A methionine on a target helix is the most heavily shared contact of this site: side chains from all three binding loops of the binder pack on it. The binder is a nanobody of 120 residues, and the target is annotated as a nuclear pore complex subunit from Microscillaceae, possibly one domain of it. Every structure and every outcome below is computed, and no experiment has yet tested any of them.

Target sequence: MLDNIRIKATAKTPEVSFNYDKGELEIIGRSIPENSYQFYEQLLSWLDTYATAPKDKTTVVFKLEYFNTSSSMYILSILKKIEKIYNAGYATQVKWFYESEDEDMLQTGEDLRQVVKMPVEMIEIDENA
Starting nanobody sequence: QVQLQESGGGSVQAGGSLRLSCVASGSTLIPFEMDWYRQAPGKQRELVAGIEIFGYPDYGDFVKGRFTISRDNAKNTVYLQMDSLKPEDTAVYYCAALFVTANLRGYDYWGHGTQVTVSS

Predicted structure:
Amino acid sequence: MLDNIRIKATAKTPEVSFNYDKGELEIIGRSIPENSYQFYEQLLSWLDTYATAPKDKTTVVFKLEYFNTSSSMYILSILKKIEKIYNAGYATQVKWFYESEDEDMLQTGEDLRQVVKMPVEMIEIDENA
Amino acid sequence: QVQLQESGGGSVQAGGSLRLSCVASGSTLIPFEMDWYRQAPGKQRELVAGIEIFGYPDYGDFVKGRFTISRDNAKNTVYLQMDSLKPEDTAVYYCAALFVTANLRGYDYWGHGTQVTVSS
């Protein structure tokens, strides 16, 4: 039995909502945790269990203002676990949000797209429009 | 600059064991993922096992619990313990490593391969 994850955002850690019943996974906010292992290990563990019996379609949202180097490796590890689900023949939808003026976040999403096999949808947030 | 050096290959009788090692050198970065692939003559190269920087393994379907991958990040080394070997496991085994920069740019490197021969 796989319980949902709900973590409230802090100044240093993102909001997380991993919903098994809907196949909807969200990470939103800032990621500069003092202990990246402690924060992300629970998410990676959940994904290992989820991958044994995933939903027919899994939607993953990254809407990050900023993240540090240690977080970036865990974000890629999350994406690699989604890639396993994709390779097993299940539908995946990965959405990478970035603000219009954030060229670094845009480039990061493009670089991640090159490292994984499932499609990654780049979604612009235009807060000045 | 980055070099991958495999070792531990050789000949063994069916039912035997081998342990492959691969050392990544020429970078101060720890590889994000290290993999073993194999290729038999006339066959496509196929994933045997992979292990990412946090120790989460992945295995090809044909492994069926016979092989175990592990890594030692302090030594930038990946190991493949191969038990219950079958003649069908005869192939050249290649080490591959994915290095990822802080900006999430990926760079793949491959070793030259080591021969594993399993006789009946």

Numbers run sequentially along each chain. The shared methionine is target M73, and the binder residues that meet it are F32 in CDR1, F54 in CDR2 and V100 in CDR3. Around it the site mixes greasy and charged patches. F32 also covers target L76, S77 and K80, while E33 pairs its charge with K80. In CDR2, E52 hydrogen-bonds to S77, Y56 lies on L44, D48 and K81, and D58 packs against K84. In CDR3, L104 fills a patch made by F67, S72, T108 and L112, and R105 forms a salt bridge with D111. This starting nanobody is the first working design.

## Candidate 1: F54I/L98W/N103Y

The first candidate carries one substitution in CDR2 and two in CDR3. F54 packs on target M73, Y74 and S77. L98 lightly contacts K80 and V115, and N103 grazes D111. Consider the three together, which are predicted to worsen binding by a wide margin, so the working design stays as it is. The model finds no placement of this variant that can be trusted, so its new contacts are unknown. One possible reason is that isoleucine lacks the aromatic ring F54 lays against M73 and Y74, but the two bulky CDR3 additions could equally be responsible.

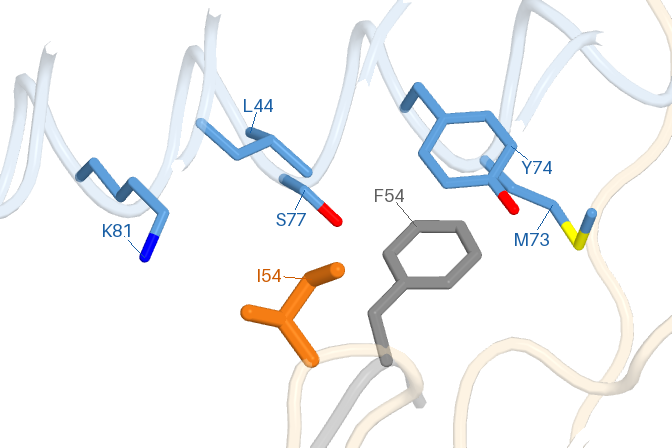
Close-up of F54I near target M73, Y74 and S77, with the old side chain gray, the new one orange and the target's residues blue. The close-ups each come from a single predicted structure, whose polar contacts are dashed; the discussion ignores those that don't recur across predictions.

## Candidate 2: E33R/Y56L

Here E33 in CDR1, which forms a salt bridge with target K80, becomes arginine, and Y56 in CDR2, which packs on L44, D48 and K81, becomes leucine. The E33R/Y56L variant probably binds the target much worse, by the model's estimate, and it is not carried forward. Its predicted position on the target is too uncertain to read contacts from. A likely contributor is charge: arginine would set a positive group against the positive K80, where glutamate offers an opposite one. The share due to Y56L cannot be separated.

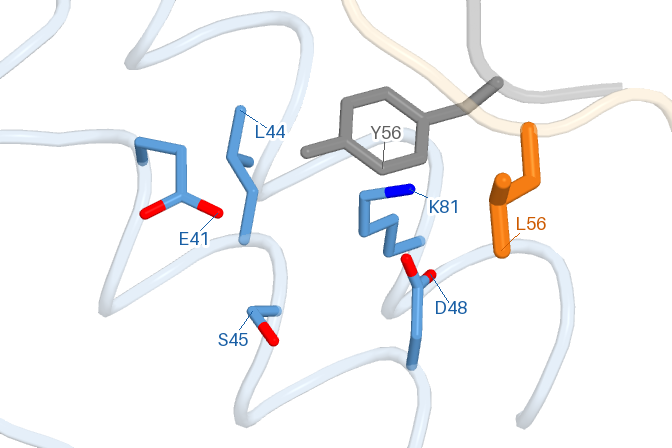
Close-up of Y56L near target L44, D48 and K81.

## Candidate 3: F32I

This candidate makes a single substitution in CDR1. F32 packs on target M73, L76, S77 and K80, a broad contact for one side chain. The F32I variant of this binder is predicted to be a far weaker binder than the working design, which therefore remains unchanged. No reliable arrangement of the complex emerges from the model. Since nothing else differs, the loss belongs to this position. Isoleucine is still greasy, so the probable shortfall is the size and flat shape of the phenyl ring.

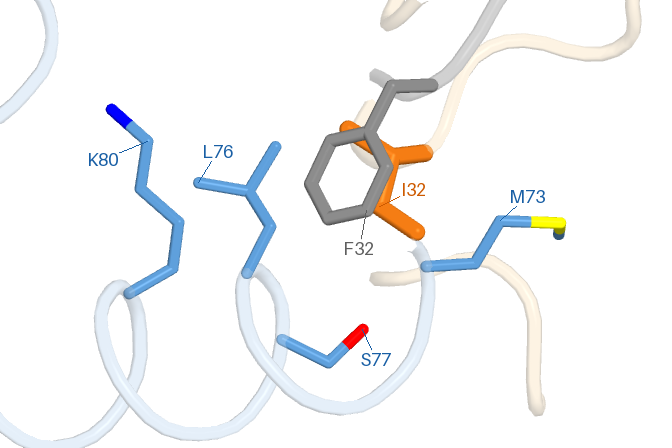
Close-up of F32I near target M73, L76, S77 and K80.

## Candidate 4: T101A/N103L/L104D

All three substitutions fall in CDR3. T101 makes slight contact with target M73, N103 does the same with D111, and L104 packs on F67, S72, T108 and L112. Taken together, T101A/N103L/L104D is expected to worsen binding severely, and the working design is kept. The variant has no dependable modelled pose. L104D is the most suspicious change, because it would place a negative charge against a patch that includes F67 and L112, though the candidate does not test it alone.

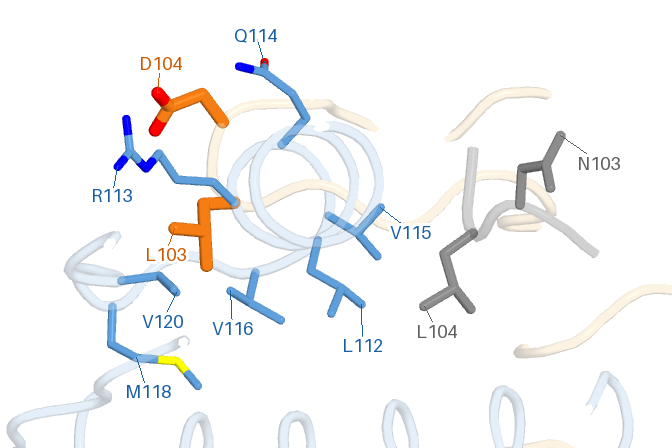
Close-up of L104D and N103L, laid onto the earlier design's pose, near target L112 and V115.

## Candidate 5: F32P

Position 32 in CDR1 changes again, this time to proline. The phenylalanine it replaces covers target M73, L76, S77 and K80. The F32P variant binds the target much worse, probably, according to the prediction, and is set aside. Once more the model cannot place the binder with confidence. Proline is smaller than phenylalanine and has no aromatic ring, so it likely leaves much of that surface uncovered.

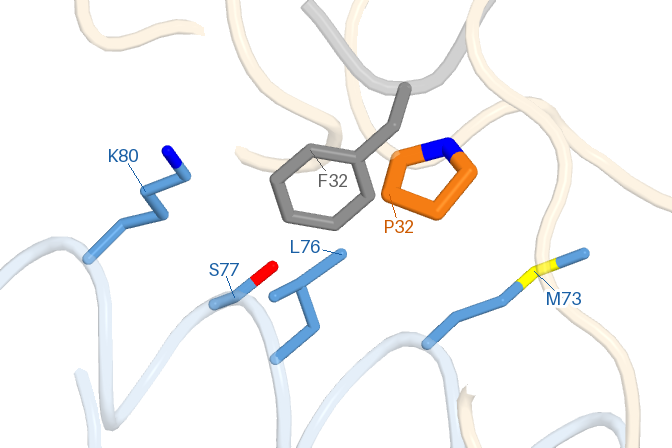
Close-up of F32P near target M73, L76, S77 and K80.

## Candidate 6: R105K

R105 in CDR3 packs on target D111 and forms a salt bridge with it. Lysine keeps the positive charge on a different, slimmer side chain. The R105K variant is predicted to be a stronger binder than the working design, by a plain margin, and it becomes the new working design. K105 now makes only slight contact with D111, while L104, also in CDR3, gains packing on L76. The lost salt bridge would not by itself suggest an improvement; the extra greasy contact at L104 may help to account for it.

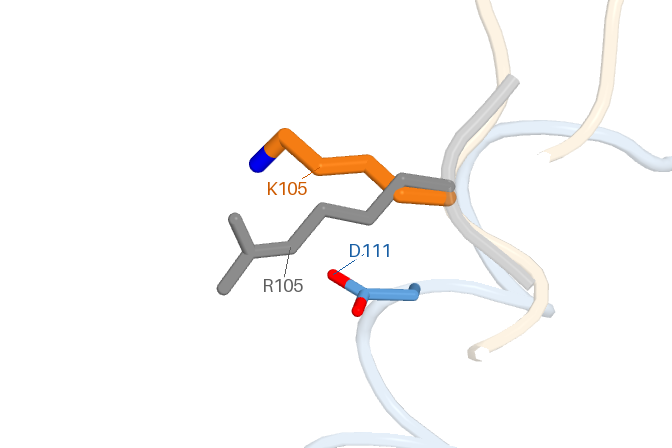
Close-up of R105K near target D111.

## Candidate 7: F32L

Built on the R105K design, this candidate replaces F32 with leucine. The phenylalanine still packs on target M73, L76, S77 and K80. Consider F32L, which is predicted to worsen binding strongly; the working design does not change. The modelled complex is again too uncertain to describe. Leucine is greasy and flexible but has no ring, so greasiness alone is probably not enough at this position.

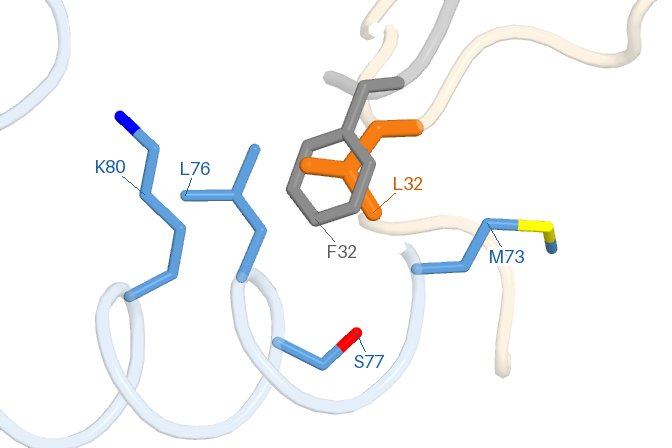
Close-up of F32L near target M73, L76, S77 and K80.

## Candidate 8: E33D/D58S

E33 in CDR1 forms a salt bridge with target K80, and D58 in CDR2 packs on K84. The first becomes aspartate, one carbon shorter with the same charge; the second becomes serine, which has no charge. The E33D/D58S variant probably binds worse, by the model's reckoning, though the drop is less severe than a collapse, and the working design holds. This time the pose is clear. D33 keeps the salt bridge to K80 but also comes close to the target's own acidic E83. S58 packs on K84 and hydrogen-bonds to it. Elsewhere, the backbone of binder P57 loses its hydrogen bond to K84, and L104 loses its packing on L76. Repulsion between D33 and E83 is one plausible cost, but the two substitutions are not separated.

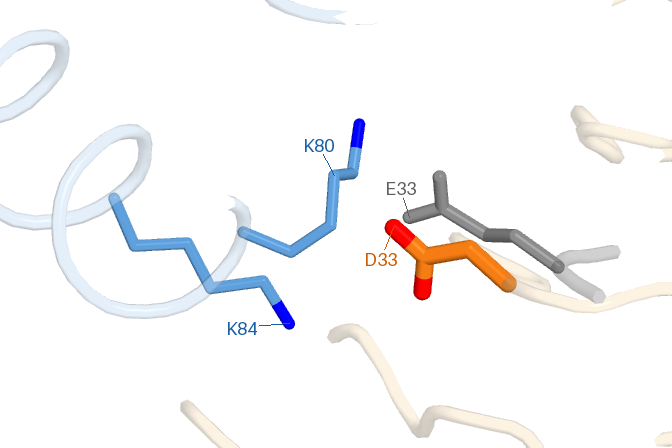
Close-up of E33D near target K80 and K84.

## Candidate 9: D58E/G106R

D58 in CDR2 packs on target K84, and glutamate would preserve its charge on a longer side chain. G106 in CDR3 touches V115 only lightly, and arginine would add a large charged group there. The D58E/G106R variant is predicted to be a much weaker binder than the working design, so neither substitution is kept. The model offers no trustworthy pose. The bulk and charge of arginine beside greasy V115 may be the problem, yet the longer acid at position 58 cannot be cleared.

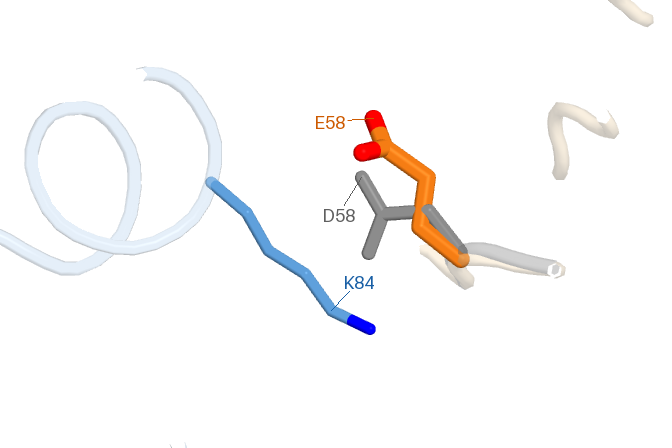
Close-up of D58E, laid onto the earlier design's pose, near target K84.

## Candidate 10: P31L/A102G/D108R

P31 in CDR1 and D108 in CDR3 have no steady contact with the target. A102, in CDR3, holds S72 through a hydrogen bond from its backbone. Leucine, glycine and arginine replace them in turn. This combination is expected to worsen binding greatly, and the working design carries on without it. No settled pose is available. With three changes made at once, and two of them at positions that do not touch the target, the contacts do not show which one matters.

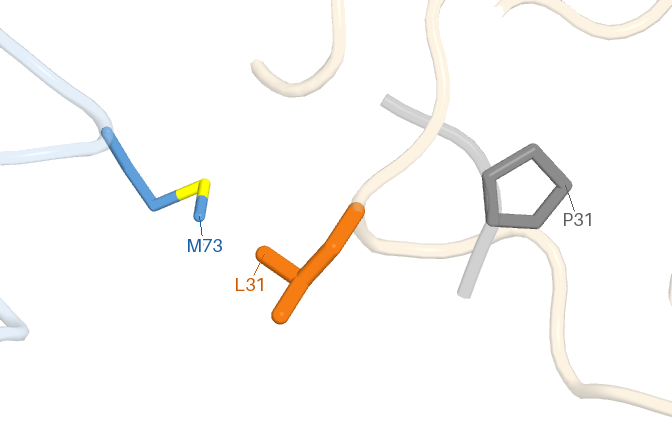
Close-up of P31L, laid onto the earlier design's pose, near target M73.

## Candidate 11: F32W/F54Q/K105N

F32 in CDR1 packs on target M73, L76, S77 and K80; F54 in CDR2 packs on M73, Y74 and S77; K105 in CDR3 lightly meets D111. Tryptophan enlarges the first, glutamine makes the second polar, and asparagine removes the charge of the third. The triple variant binds much worse, probably, in the model's ranking, and it is dropped. Its placement on the target is unresolved. Losing the aromatic ring at position 54 is a reasonable suspect, but tryptophan's extra bulk and the lost positive charge remain possible causes.

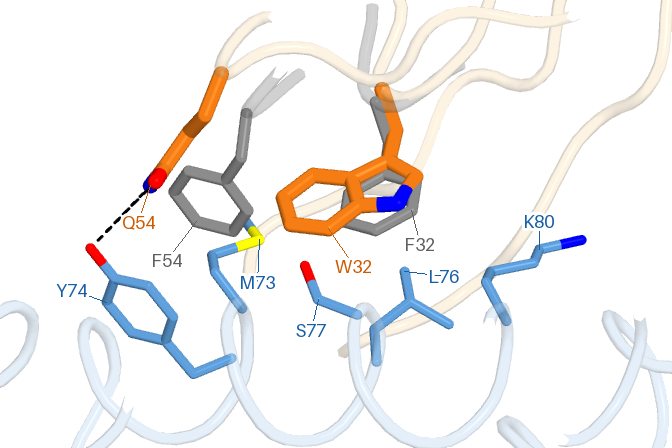
Close-up of F32W and F54Q near target M73, Y74, L76, S77 and K80.

## Candidate 12: Y56I/L104V

Y56 in CDR2 packs on target L44, D48 and K81 and, in the working design, also hydrogen-bonds to E41. L104 in CDR3 packs on S72, L76 and L112. Both become smaller, branched, greasy residues. The Y56I/L104V variant is predicted to be far weaker than the working design, which stays in place. The model gives no firm view of the new interface. Isoleucine cannot make the side-chain hydrogen bond that tyrosine can, and valine is shorter than leucine, so either position could be giving up useful contact.

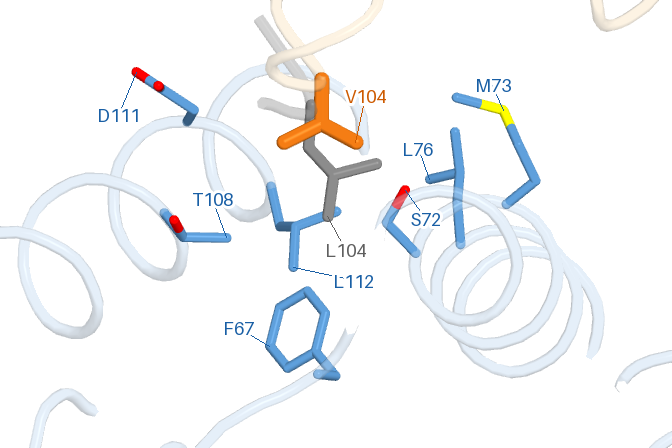
Close-up of L104V near target S72, L76 and L112.

## Candidate 13: P31L/F54H/P57A

P31 in CDR1 does not steadily touch the target. F54 in CDR2 packs on target M73, Y74 and S77, and the backbone of P57, also in CDR2, hydrogen-bonds to K84. Consider P31L/F54H/P57A, which is predicted to improve binding by a large margin; it becomes the working design. H54 still packs on M73 and Y74 and now hydrogen-bonds to S77. A57 loses the bond to K84, but D58 gains a salt bridge with that same lysine, and I30 in CDR1 begins to pack on M73. Y56 no longer packs on D48, nor V100 on L76. Histidine plausibly suits position 54 because it is both aromatic and polar, though the gain belongs to the three substitutions jointly.

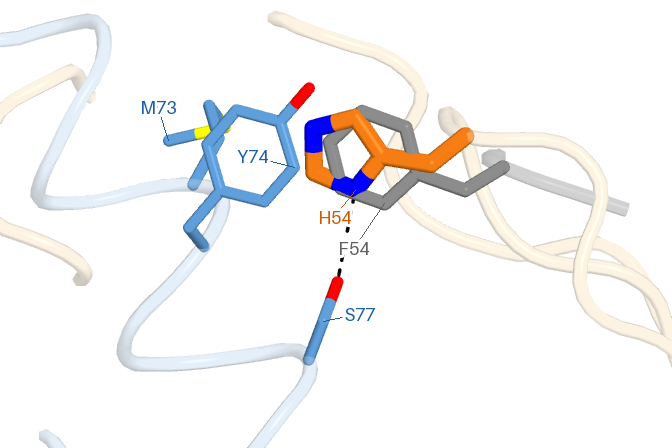
Close-up of F54H near target M73, Y74 and S77.

## Candidate 14: L29G/D108R

L29 in CDR1 and D108 in CDR3 both lack steady target contact. Glycine removes the side chain at the first, and arginine reverses the charge at the second. The L29G/D108R variant probably binds better, according to the model, by a plain margin, and it replaces the working design. G29 still makes no steady contact, and R108 lies near target K80, a pairing of like charges that would not be expected to help. V100 regains packing on L76, and L104 packs on T108. Those gains may contribute, but the contacts do not fully explain the result or divide it between the two substitutions.

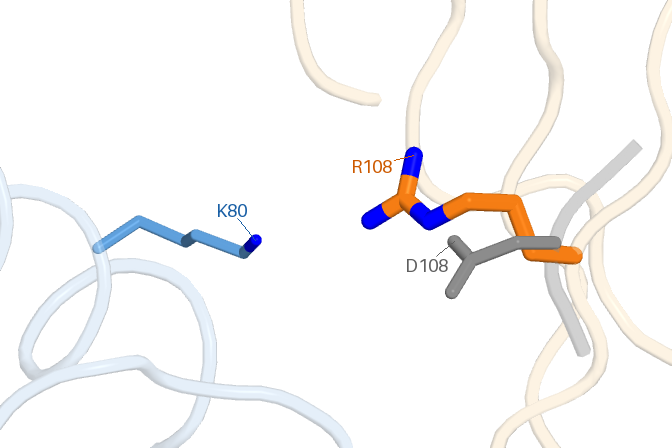
Close-up of D108R near target K80.

## Candidate 15: I30A/F32Y

Both substitutions are in CDR1. I30 packs on target M73, and F32 packs on M73, L76, S77 and K80. Alanine shortens the first, while tyrosine adds a hydroxyl to the ring of the second. This variant is predicted to be a far weaker binder than the working design, and it is not adopted. The pose is readable: A30 scarcely reaches M73, and Y32 packs on L76 and K80 and hydrogen-bonds to S77, but no longer packs on M73. Both changes thus reduce greasy contact with M73, a likely part of the loss, and the new hydrogen bond does not appear to compensate.

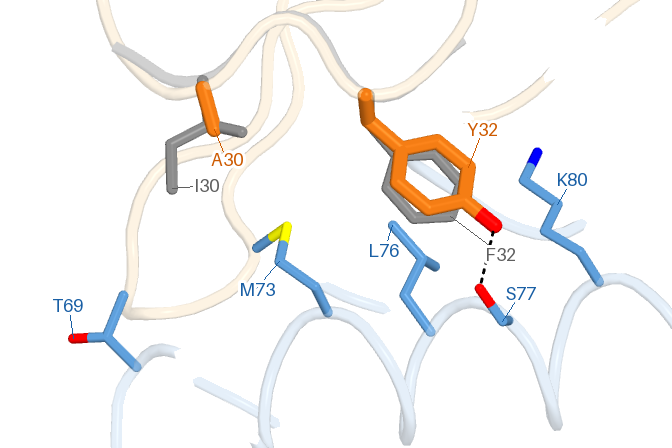
Close-up of F32Y and I30A near target M73, L76, S77 and K80.

## Candidate 16: F32Q/A102Y/N103A

F32 in CDR1 packs on target M73, L76, S77 and K80. In CDR3, A102 packs on T69 and hydrogen-bonds to S72 through its backbone, while N103 grazes T108. Glutamine, tyrosine and alanine take their places. Together they are expected to worsen binding severely, and the working design is retained. The model reaches no dependable pose. Glutamine puts a polar group where a greasy ring covers M73 and L76, which probably hurts, but the large tyrosine at position 102 may also disturb the loop.

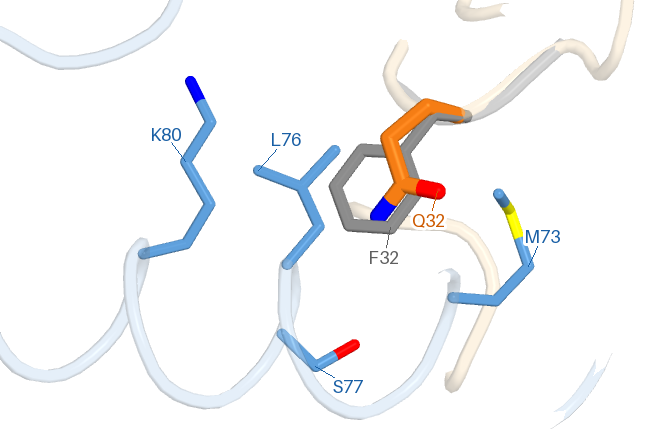
Close-up of F32Q, laid onto the earlier design's pose, near target M73, L76, S77 and K80.

## The resulting design

The best design overall is the one reached with L29G/D108R. It differs from the start by L29G, P31L, F54H, P57A, R105K and D108R, and is predicted to bind far better than the starting nanobody, with a confidently modelled interface.

Final nanobody sequence: QVQLQESGGGSVQAGGSLRLSCVASGSTGILFEMDWYRQAPGKQRELVAGIEIHGYADYGDFVKGRFTISRDNAKNTVYLQMDSLKPEDTAVYYCAALFVTANLKGYRYWGHGTQVTVSS

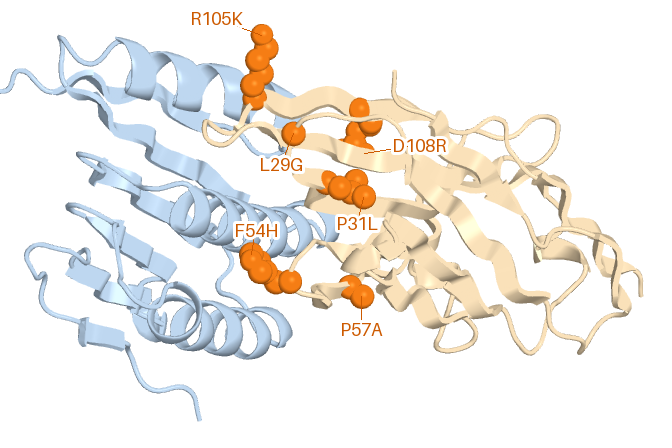
The whole final complex, with the target pale blue, the binder pale orange and the side chains that differ from the start shown as orange spheres.

## What this target wants from a binder

The predictions favor a greasy, aromatic center around target M73, ringed by well-matched charges. Phenylalanine at binder position 32 is the clearest requirement. Isoleucine, proline and leucine each fail there alone, and tryptophan, tyrosine and glutamine fail in combinations. Position 54 appears to favor an aromatic side chain that can also hydrogen-bond to S77: histidine belongs to a much improved candidate, while isoleucine and glutamine appear only in poor ones. I30 seems worth keeping for its contact with M73, although its loss is tested only alongside F32Y.

Acidic side chains suit the lysines. The predictions favor glutamate at 33 facing K80 and aspartate at 58 facing K84; every alternative tried at either position ranks worse, always with a second change present. Leucine at 104 fits the greasy patch near L76 and L112, where aspartate and valine both appear in failed combinations. Tyrosine at 56 likewise looks better kept than traded for leucine or isoleucine. At 105, lysine is favored over arginine even though its contact with D111 is lighter, so a stronger-looking salt bridge is not always the better choice.

The main things to avoid are shrinking or replacing F32, putting positive charge at 33, and putting negative charge at 104. Changes at A102 and G106 also call for caution, since they occur only in failed combinations. P31L and D108R each appear in one failed candidate and one improved one, so their effects seem to depend on what accompanies them.